# Reading a minibinder's interface with a bacterial PC4 domain protein

Our target is a bacterial transcriptional coactivator p15 (PC4) C-terminal domain-containing protein, possibly just one domain of it: MKAKTKQKQIEVGRIVLSDEQDLVASIVNDEKLDIRVFMNTDSYTGPTKRGIRFYLFDDIWPEFKKLIEKVDKTYEEL

Our starting design is a helical minibinder of 77 residues: QSLAERLAARGERLAASVTTEEEAEEFDEKADQLIDAFLASDEEDEGLAADEAFRSLQQRLENLQDEAEERVEALQQ

A model of the two together, with the target as the first chain:
């Protein structure tokens, strides 16, 4: 029986951007957030280089949440 | 030799030295550092070829982790 390994990357969720693109959020090694575009076309299914990665520690995650709140407020004012 | 191929070769050498469970866990961290290096580099333009290289590197590193874990399991018998 194979021992269960620590998961390297856990997909948390995804948003459909178009017929061919999703925005995928993953947690890497329990310490990084990866948000990136995945393609699903006839010729390619998989991740792209279009994305961001950053550690969640040292208040980075709380600050990122504040940044998203600011985007939300700005968008609502348009 | 492309950046993705060089990084995959580095991953192969690192994985080959794994003989303990602790080393296998350390390999996960090292593999992610190779992914970071690929993504931070400007050696490859964006586009389908770069995306395919990223997918290939990621897949190779995952397979190496699985192989390393199987080796550790076999050595514990």

Let's begin with the site, which is built from strands and loops and is rich in positive charge. From the binder's second helix, D32 and D36 form salt bridges with target K32 and R53, while L39 rests against target R36, K49 and R53. The third helix covers target Y44, P47 and T48, and its far end reaches the target's N-terminal segment.

Every structure and every change in binding we discuss is inferred by computation, and none has been measured. Each variant makes one replacement in the binder and is compared with the parent, meaning the best design up to that point.

## E to I at position 52

We first replace E with I at position 52, and predicted affinity rises. This third-helix residue lies against target Y44 both before and after, so a plausible reading is that a hydrophobic side chain suits the aromatic ring better than a carboxylate does. Two contacts also appear elsewhere and may contribute: a hydrogen bond from binder E29 to target Y55, and a salt bridge from binder E69 to target K8. This variant becomes the parent.

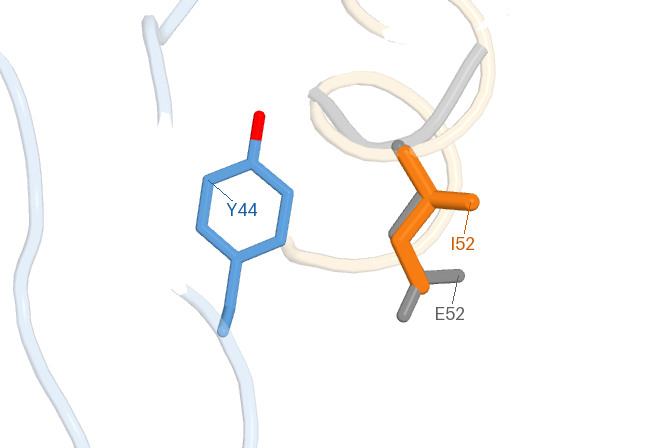
E to I at position 52 beside target Y44, with the old side chain in gray, the new one in orange and the target in blue. Only one of the repeated predictions is pictured each time, with dashes for its possible hydrogen bonds; some don't hold up in repeat predictions, and the text doesn't count them.

## D to S at position 36

With D to S at position 36, predicted affinity falls sharply. The aspartate, on the second helix, pairs with both K32 and R53 of the target. Serine is short and neutral, and cannot make those salt bridges. Their loss is the likely cause, although the variant has no reliable placement on the target for us to inspect. We keep D36.

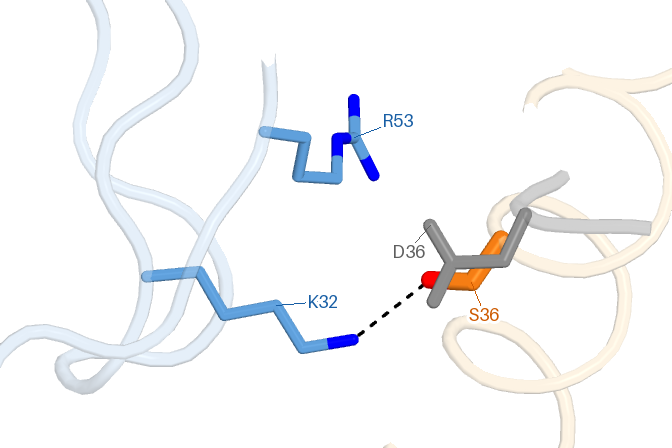
D to S at position 36, with target K32 and R53.

## L to K at position 48

Next comes L to K at position 48, which brings a large fall in predicted affinity. In the parent, this third-helix leucine leans on target Y44; with lysine, the complex cannot be modelled with confidence. Presumably a flexible, charged side chain is a poor substitute for a compact nonpolar one, especially near a positive surface. The leucine stays.

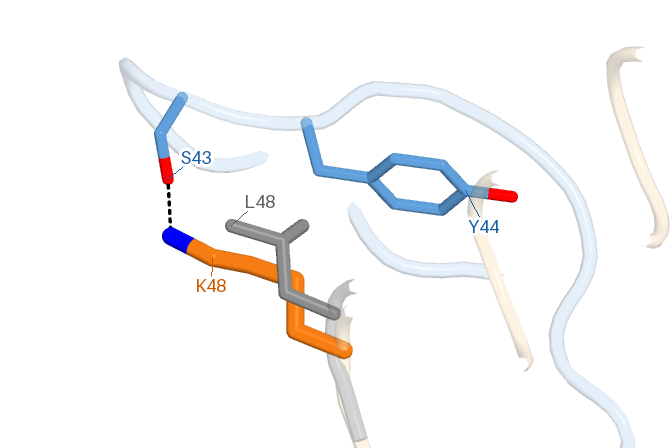
L to K at position 48, with target S43 and Y44.

## D to G at position 45

Predicted affinity rises when we go from D to G at position 45. The aspartate sits in the loop between the second and third helices and has no lasting contact with the target, whereas the glycine makes a backbone hydrogen bond to target K49. Glycine can adopt backbone angles that other residues find costly, which may let the loop settle into that bond. We carry G45 forward alongside I52.

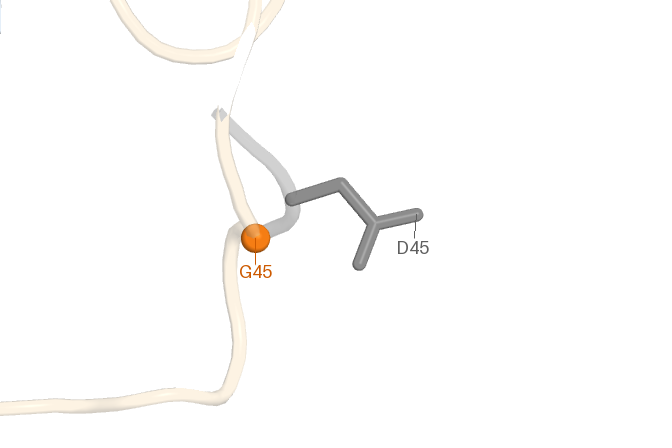
D to G at position 45, with no target residue near enough to be drawn.

## I to F at position 52

Going from I to F at position 52 leaves predicted affinity about where it is. Phenylalanine lies against target Y44 just as isoleucine does. The position seems to ask for nonpolar surface, with no extra reward for an aromatic ring, and the parent keeps I52.

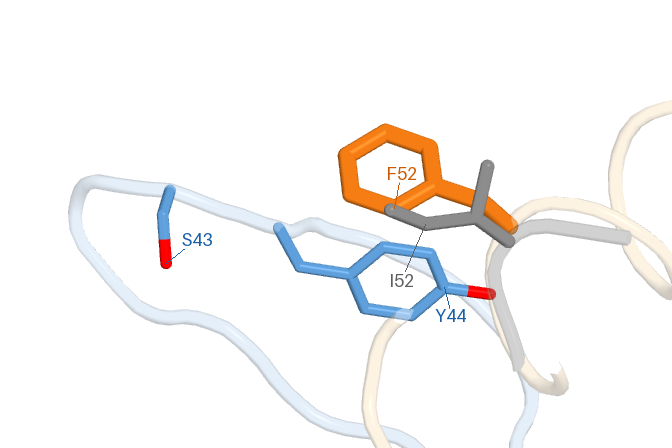
I to F at position 52, with target S43 and Y44.

## A to D at position 49

For A to D at position 49, predicted affinity is essentially unchanged. Neither side chain at this third-helix position holds a contact with the target. An added negative charge apparently earns little without a partner, even against a basic site, so the alanine remains.

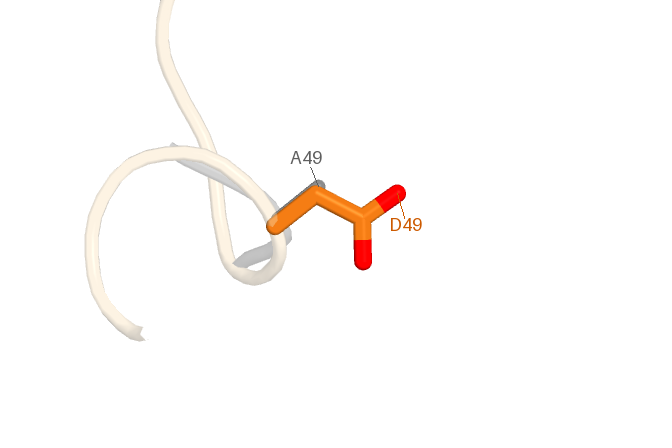
A to D at position 49, where no target residue is close enough to show.

## D to L at position 36

Now take D to L at position 36: predicted affinity falls. Leucine still touches target R53, but the salt bridges from this position to target K32 and R53 are gone. Nearby, binder D32 loses contact with target V28 and binder L39 with target R53, while binder E29 picks up a salt bridge to target K32. The new contacts seem unable to make up for the missing charge pairs, and the parent stands.

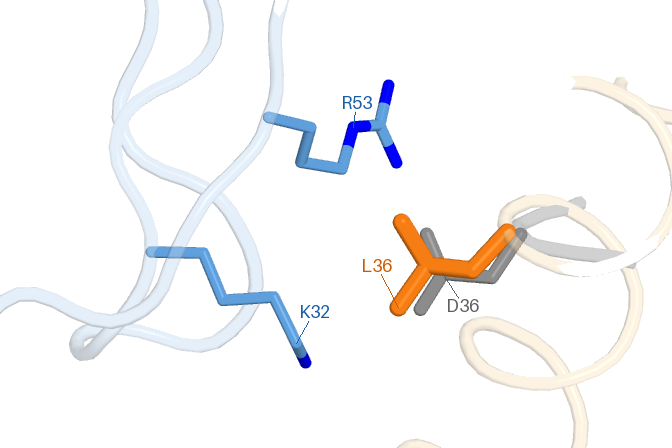
D to L at position 36, with target K32 and R53.

## Q to D at position 65

Predicted affinity holds steady with Q to D at position 65. On the third helix, glutamine rests against target K8, and aspartate keeps that contact while adding a salt bridge to it. Notice that a new salt bridge need not bring a benefit. Perhaps the attraction only just repays the cost of taking water away from both charges. We stay with Q65.

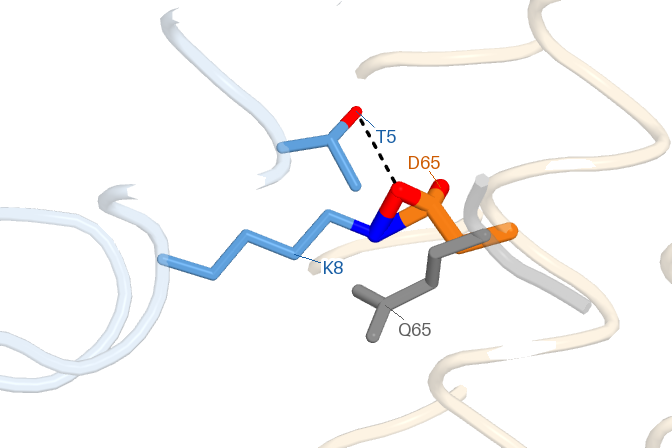
Q to D at position 65, with target T5 and K8.

## D to Q at position 36

The replacement of D with Q at position 36 makes predicted affinity fall steeply. Glutamine lies against target R53 but forms neither of the aspartate's salt bridges. As with leucine, binder D32 parts from target V28 and binder L39 from target R53. There are gains too: binder E29 and D32 make new contacts with target K32, and binder Q58 hydrogen-bonds to target Q9.

Serine, leucine and glutamine all remove the negative charge, which points to that charge as the important feature. The contacts do not explain why leucine costs least. D36 is retained.

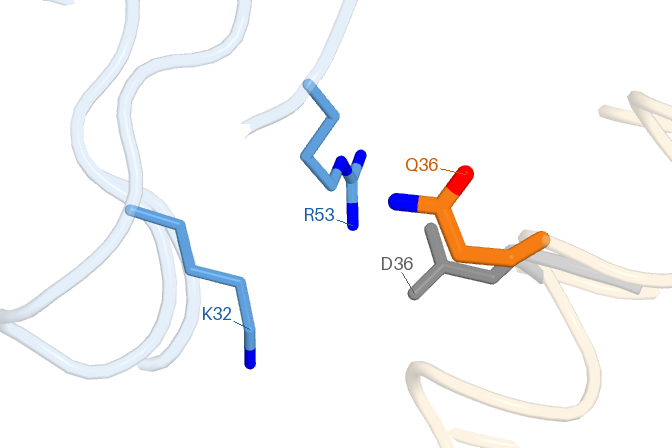
D to Q at position 36, with target K32 and R53.

## D to E at position 51

When we change D to E at position 51, predicted affinity falls a long way. This third-helix aspartate fits against target Y44 and T48, with a backbone hydrogen bond to Y44 and a further hydrogen bond to the backbone of target K49. The glutamate variant yields no dependable bound structure. One possibility is that this snug spot cannot accommodate a negative charge held one carbon farther out. We set the variant aside.

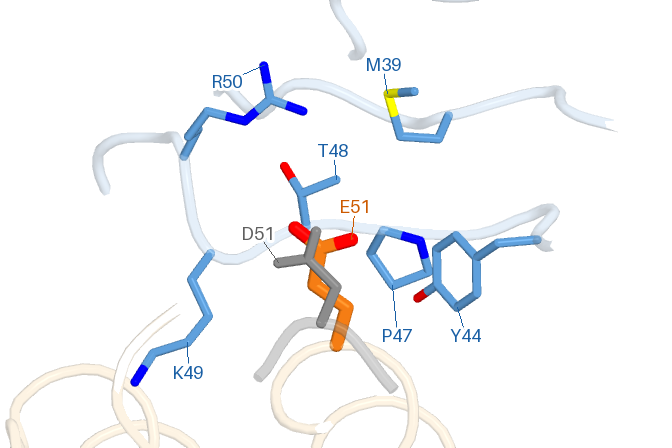
D to E at position 51, with target M39, Y44, P47, T48, K49 and R50.

## E to Q at position 46

With E to Q at position 46, predicted affinity falls. Both versions of this loop residue only graze target K49, so direct contacts offer little explanation. Because the replacement keeps the shape and removes the charge, we might suspect a lost longer-range attraction to the lysine. The parent keeps E46.

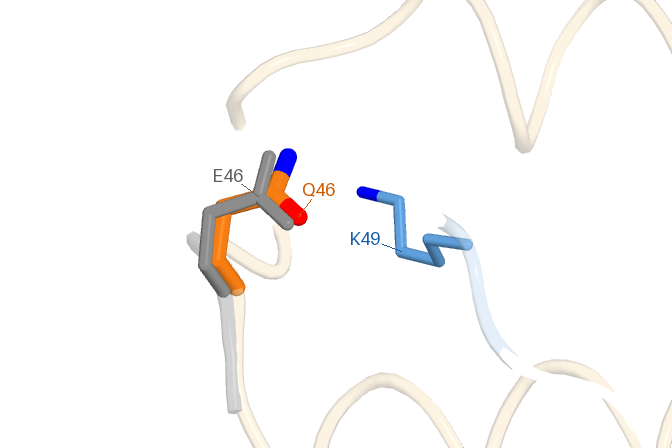
E to Q at position 46, with target K49.

## D to E at position 32

A large fall in predicted affinity follows D to E at position 32. From the second helix, the aspartate touches target V28 and bridges to both target K32 and R53. Glutamate keeps V28 and R53 but loses the bridge to K32. Binder E29 also ceases to sit near the like-charged target E31, which does not rescue the variant. The charge is the same, so reach appears to be what matters, and we keep the aspartate.

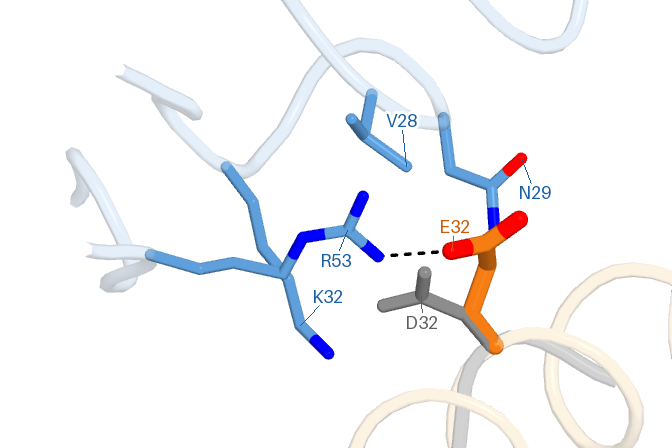
D to E at position 32, with target V28, N29, K32 and R53.

## R to D at position 55

Reversing a charge, R to D at position 55, hardly moves predicted affinity. The third-helix arginine lies along target Y44 and P47 and hydrogen-bonds to the backbone of target T45; aspartate retains only P47. Binder D32 also loses its contact with target V28, and binder S41 its backbone hydrogen bond to target K49. Either these contacts are worth little, or a better charge match with the basic target offsets them. R55 remains in the parent.

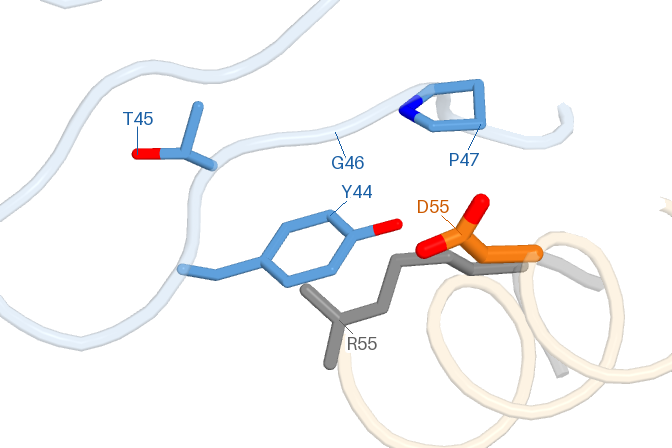
R to D at position 55, with target Y44, T45, G46 and P47.

## I to W at position 35

Predicted affinity falls heavily for I to W at position 35. The second-helix isoleucine only brushes target R53, yet with tryptophan no trustworthy binding arrangement emerges. The bulky ring may crowd the neighbouring salt bridges or disturb the binder's own packing. We do not carry it forward.

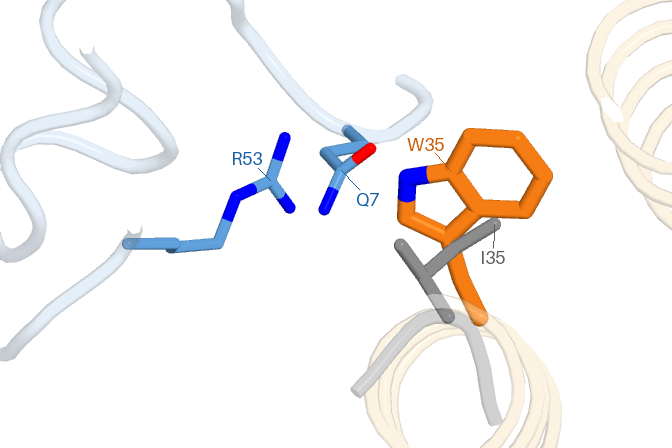
I to W at position 35, with target Q7 and R53.

## D to Q at position 51

After D to Q at position 51, predicted affinity is much the same as the parent's. Glutamine preserves the fit against target Y44 and T48 and the backbone hydrogen bond to Y44, giving up only the bond to the backbone of target K49.

Compare this with glutamate, which is nearly the same size. The position seems to tolerate either a short acid or a longer neutral amide, but not extra length and charge together. With no gain on offer, D51 stays.

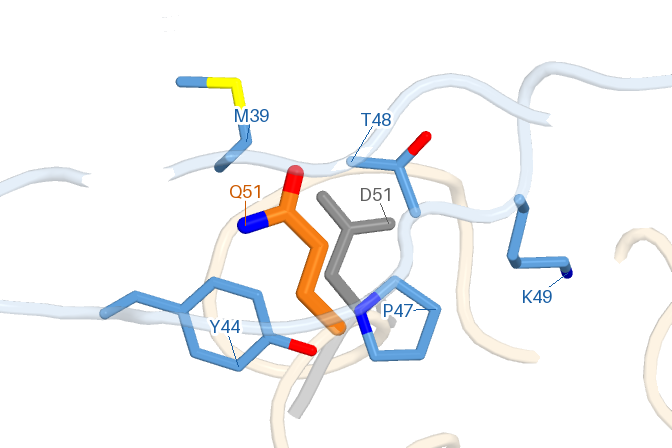
D to Q at position 51, with target M39, Y44, P47, T48 and K49.

## L to V at position 39

Shortening L to V at position 39 causes a steep fall in predicted affinity. Leucine reaches from the second helix to target R36, K49 and R53, whose long side chains offer packing surface as well as charge. Valine scarcely reaches K49, and the binder shifts on the target. Binder D28 leaves target K8 and N29, pairing instead with target K32 near the like-charged E31. Leucine's reach probably helps set the binder's position, and we retain it.

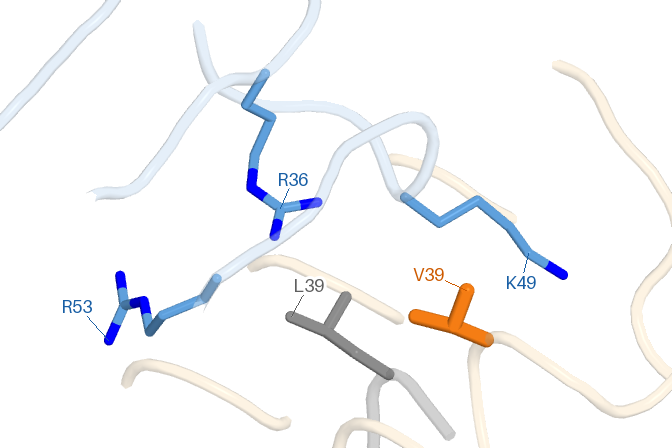
L to V at position 39, with target R36, K49 and R53.

## I to T at position 35

For I to T at position 35, the fall in predicted affinity is large. Threonine, like isoleucine, makes only glancing contact with target R53, and binder D32 loses its contact with target V28. That is little to explain so big an effect. Taken with tryptophan, it suggests that a nonpolar side chain of isoleucine's size supports the neighbouring interface residues. The parent is unchanged.

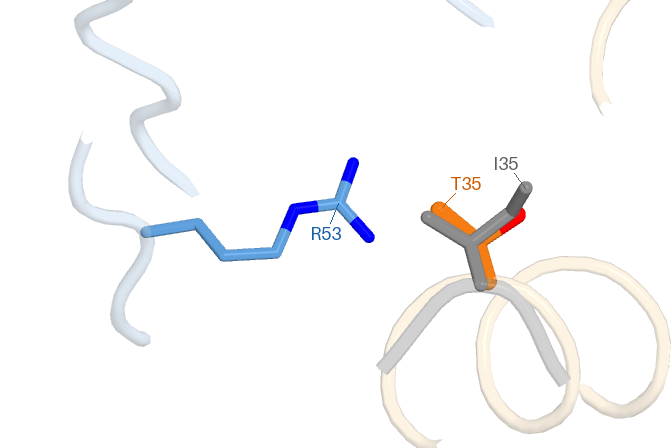
I to T at position 35, with target R53.

## E to R at position 29

We turn to E to R at position 29, and predicted affinity rises. The second-helix glutamate sits close to target E31, placing two negative charges together. Arginine makes only faint contact with target N29 and E31, so the benefit more likely comes from relieving repulsion than from any firm new interaction. This variant becomes the parent, with R29 joining G45 and I52.

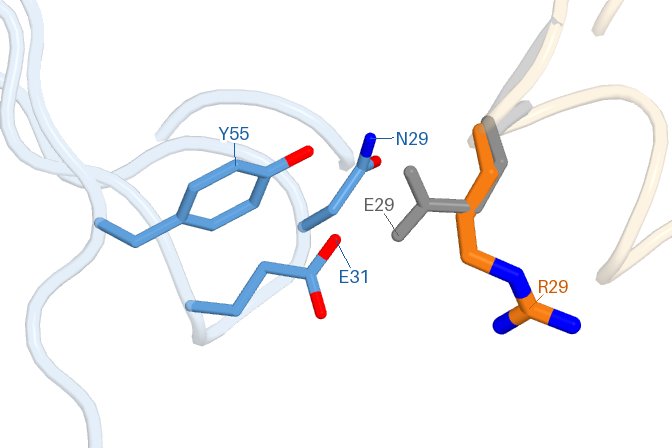
E to R at position 29, with target N29, E31 and Y55.

## L to A at position 39

With L to A at position 39, predicted affinity falls far below the parent's. Alanine keeps a contact with target K49 but loses target R36 and R53. The binder shifts again, moving its D28 away from target K8 and N29 toward target E31, K32 and Y55. Both smaller side chains thus seem unable to hold the original arrangement, and L39 stays.

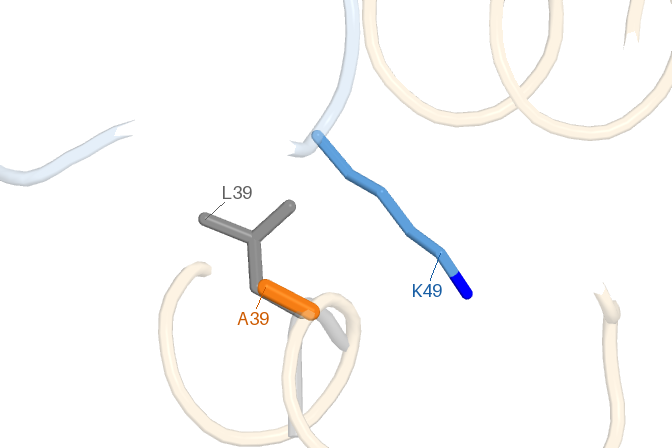
L to A at position 39, with target K49 and the old binder superimposed on the new pose.

## The resulting design

The best design of the series combines E to R at position 29, D to G at position 45 and E to I at position 52: QSLAERLAARGERLAASVTTEEEAEEFDRKADQLIDAFLASDEEGEGLAADIAFRSLQQRLENLQDEAEERVEALQQ

Its predicted affinity is far above that of the starting design, and its interface is modelled with confidence.

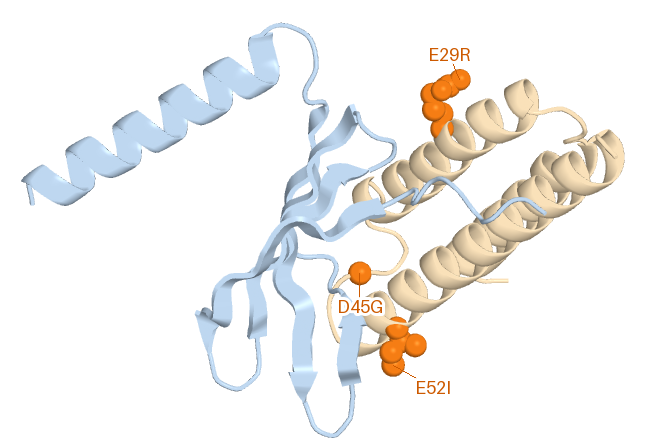
The whole final complex, with the target in pale blue, the binder in pale orange and the side chains that differ from the start as orange spheres.

## What this target wants from a binder

On the second helix, the predictions favor aspartates at binder positions 32 and 36, each paired with target K32 and R53. Beside them they favor leucine at 39, long enough to lie across the target's basic side chains, and isoleucine at 35, despite its slight direct contact.

Around target Y44, they favor leucine at binder position 48, isoleucine or phenylalanine at 52, and aspartate or glutamine at 51. In the binder's loop they prefer glycine at 45 and glutamate at 46, both near target K49. Charge is best matched locally: arginine is preferred to glutamate at binder position 29, facing target E31, while new acids at binder positions 49, 55 and 65 bring no clear predicted gain.

Finally, the predictions argue against neutralizing binder positions 36 or 46, lengthening the acids at 32 or 51, shrinking 39, putting lysine at 48, or making 35 either bulky or small and polar.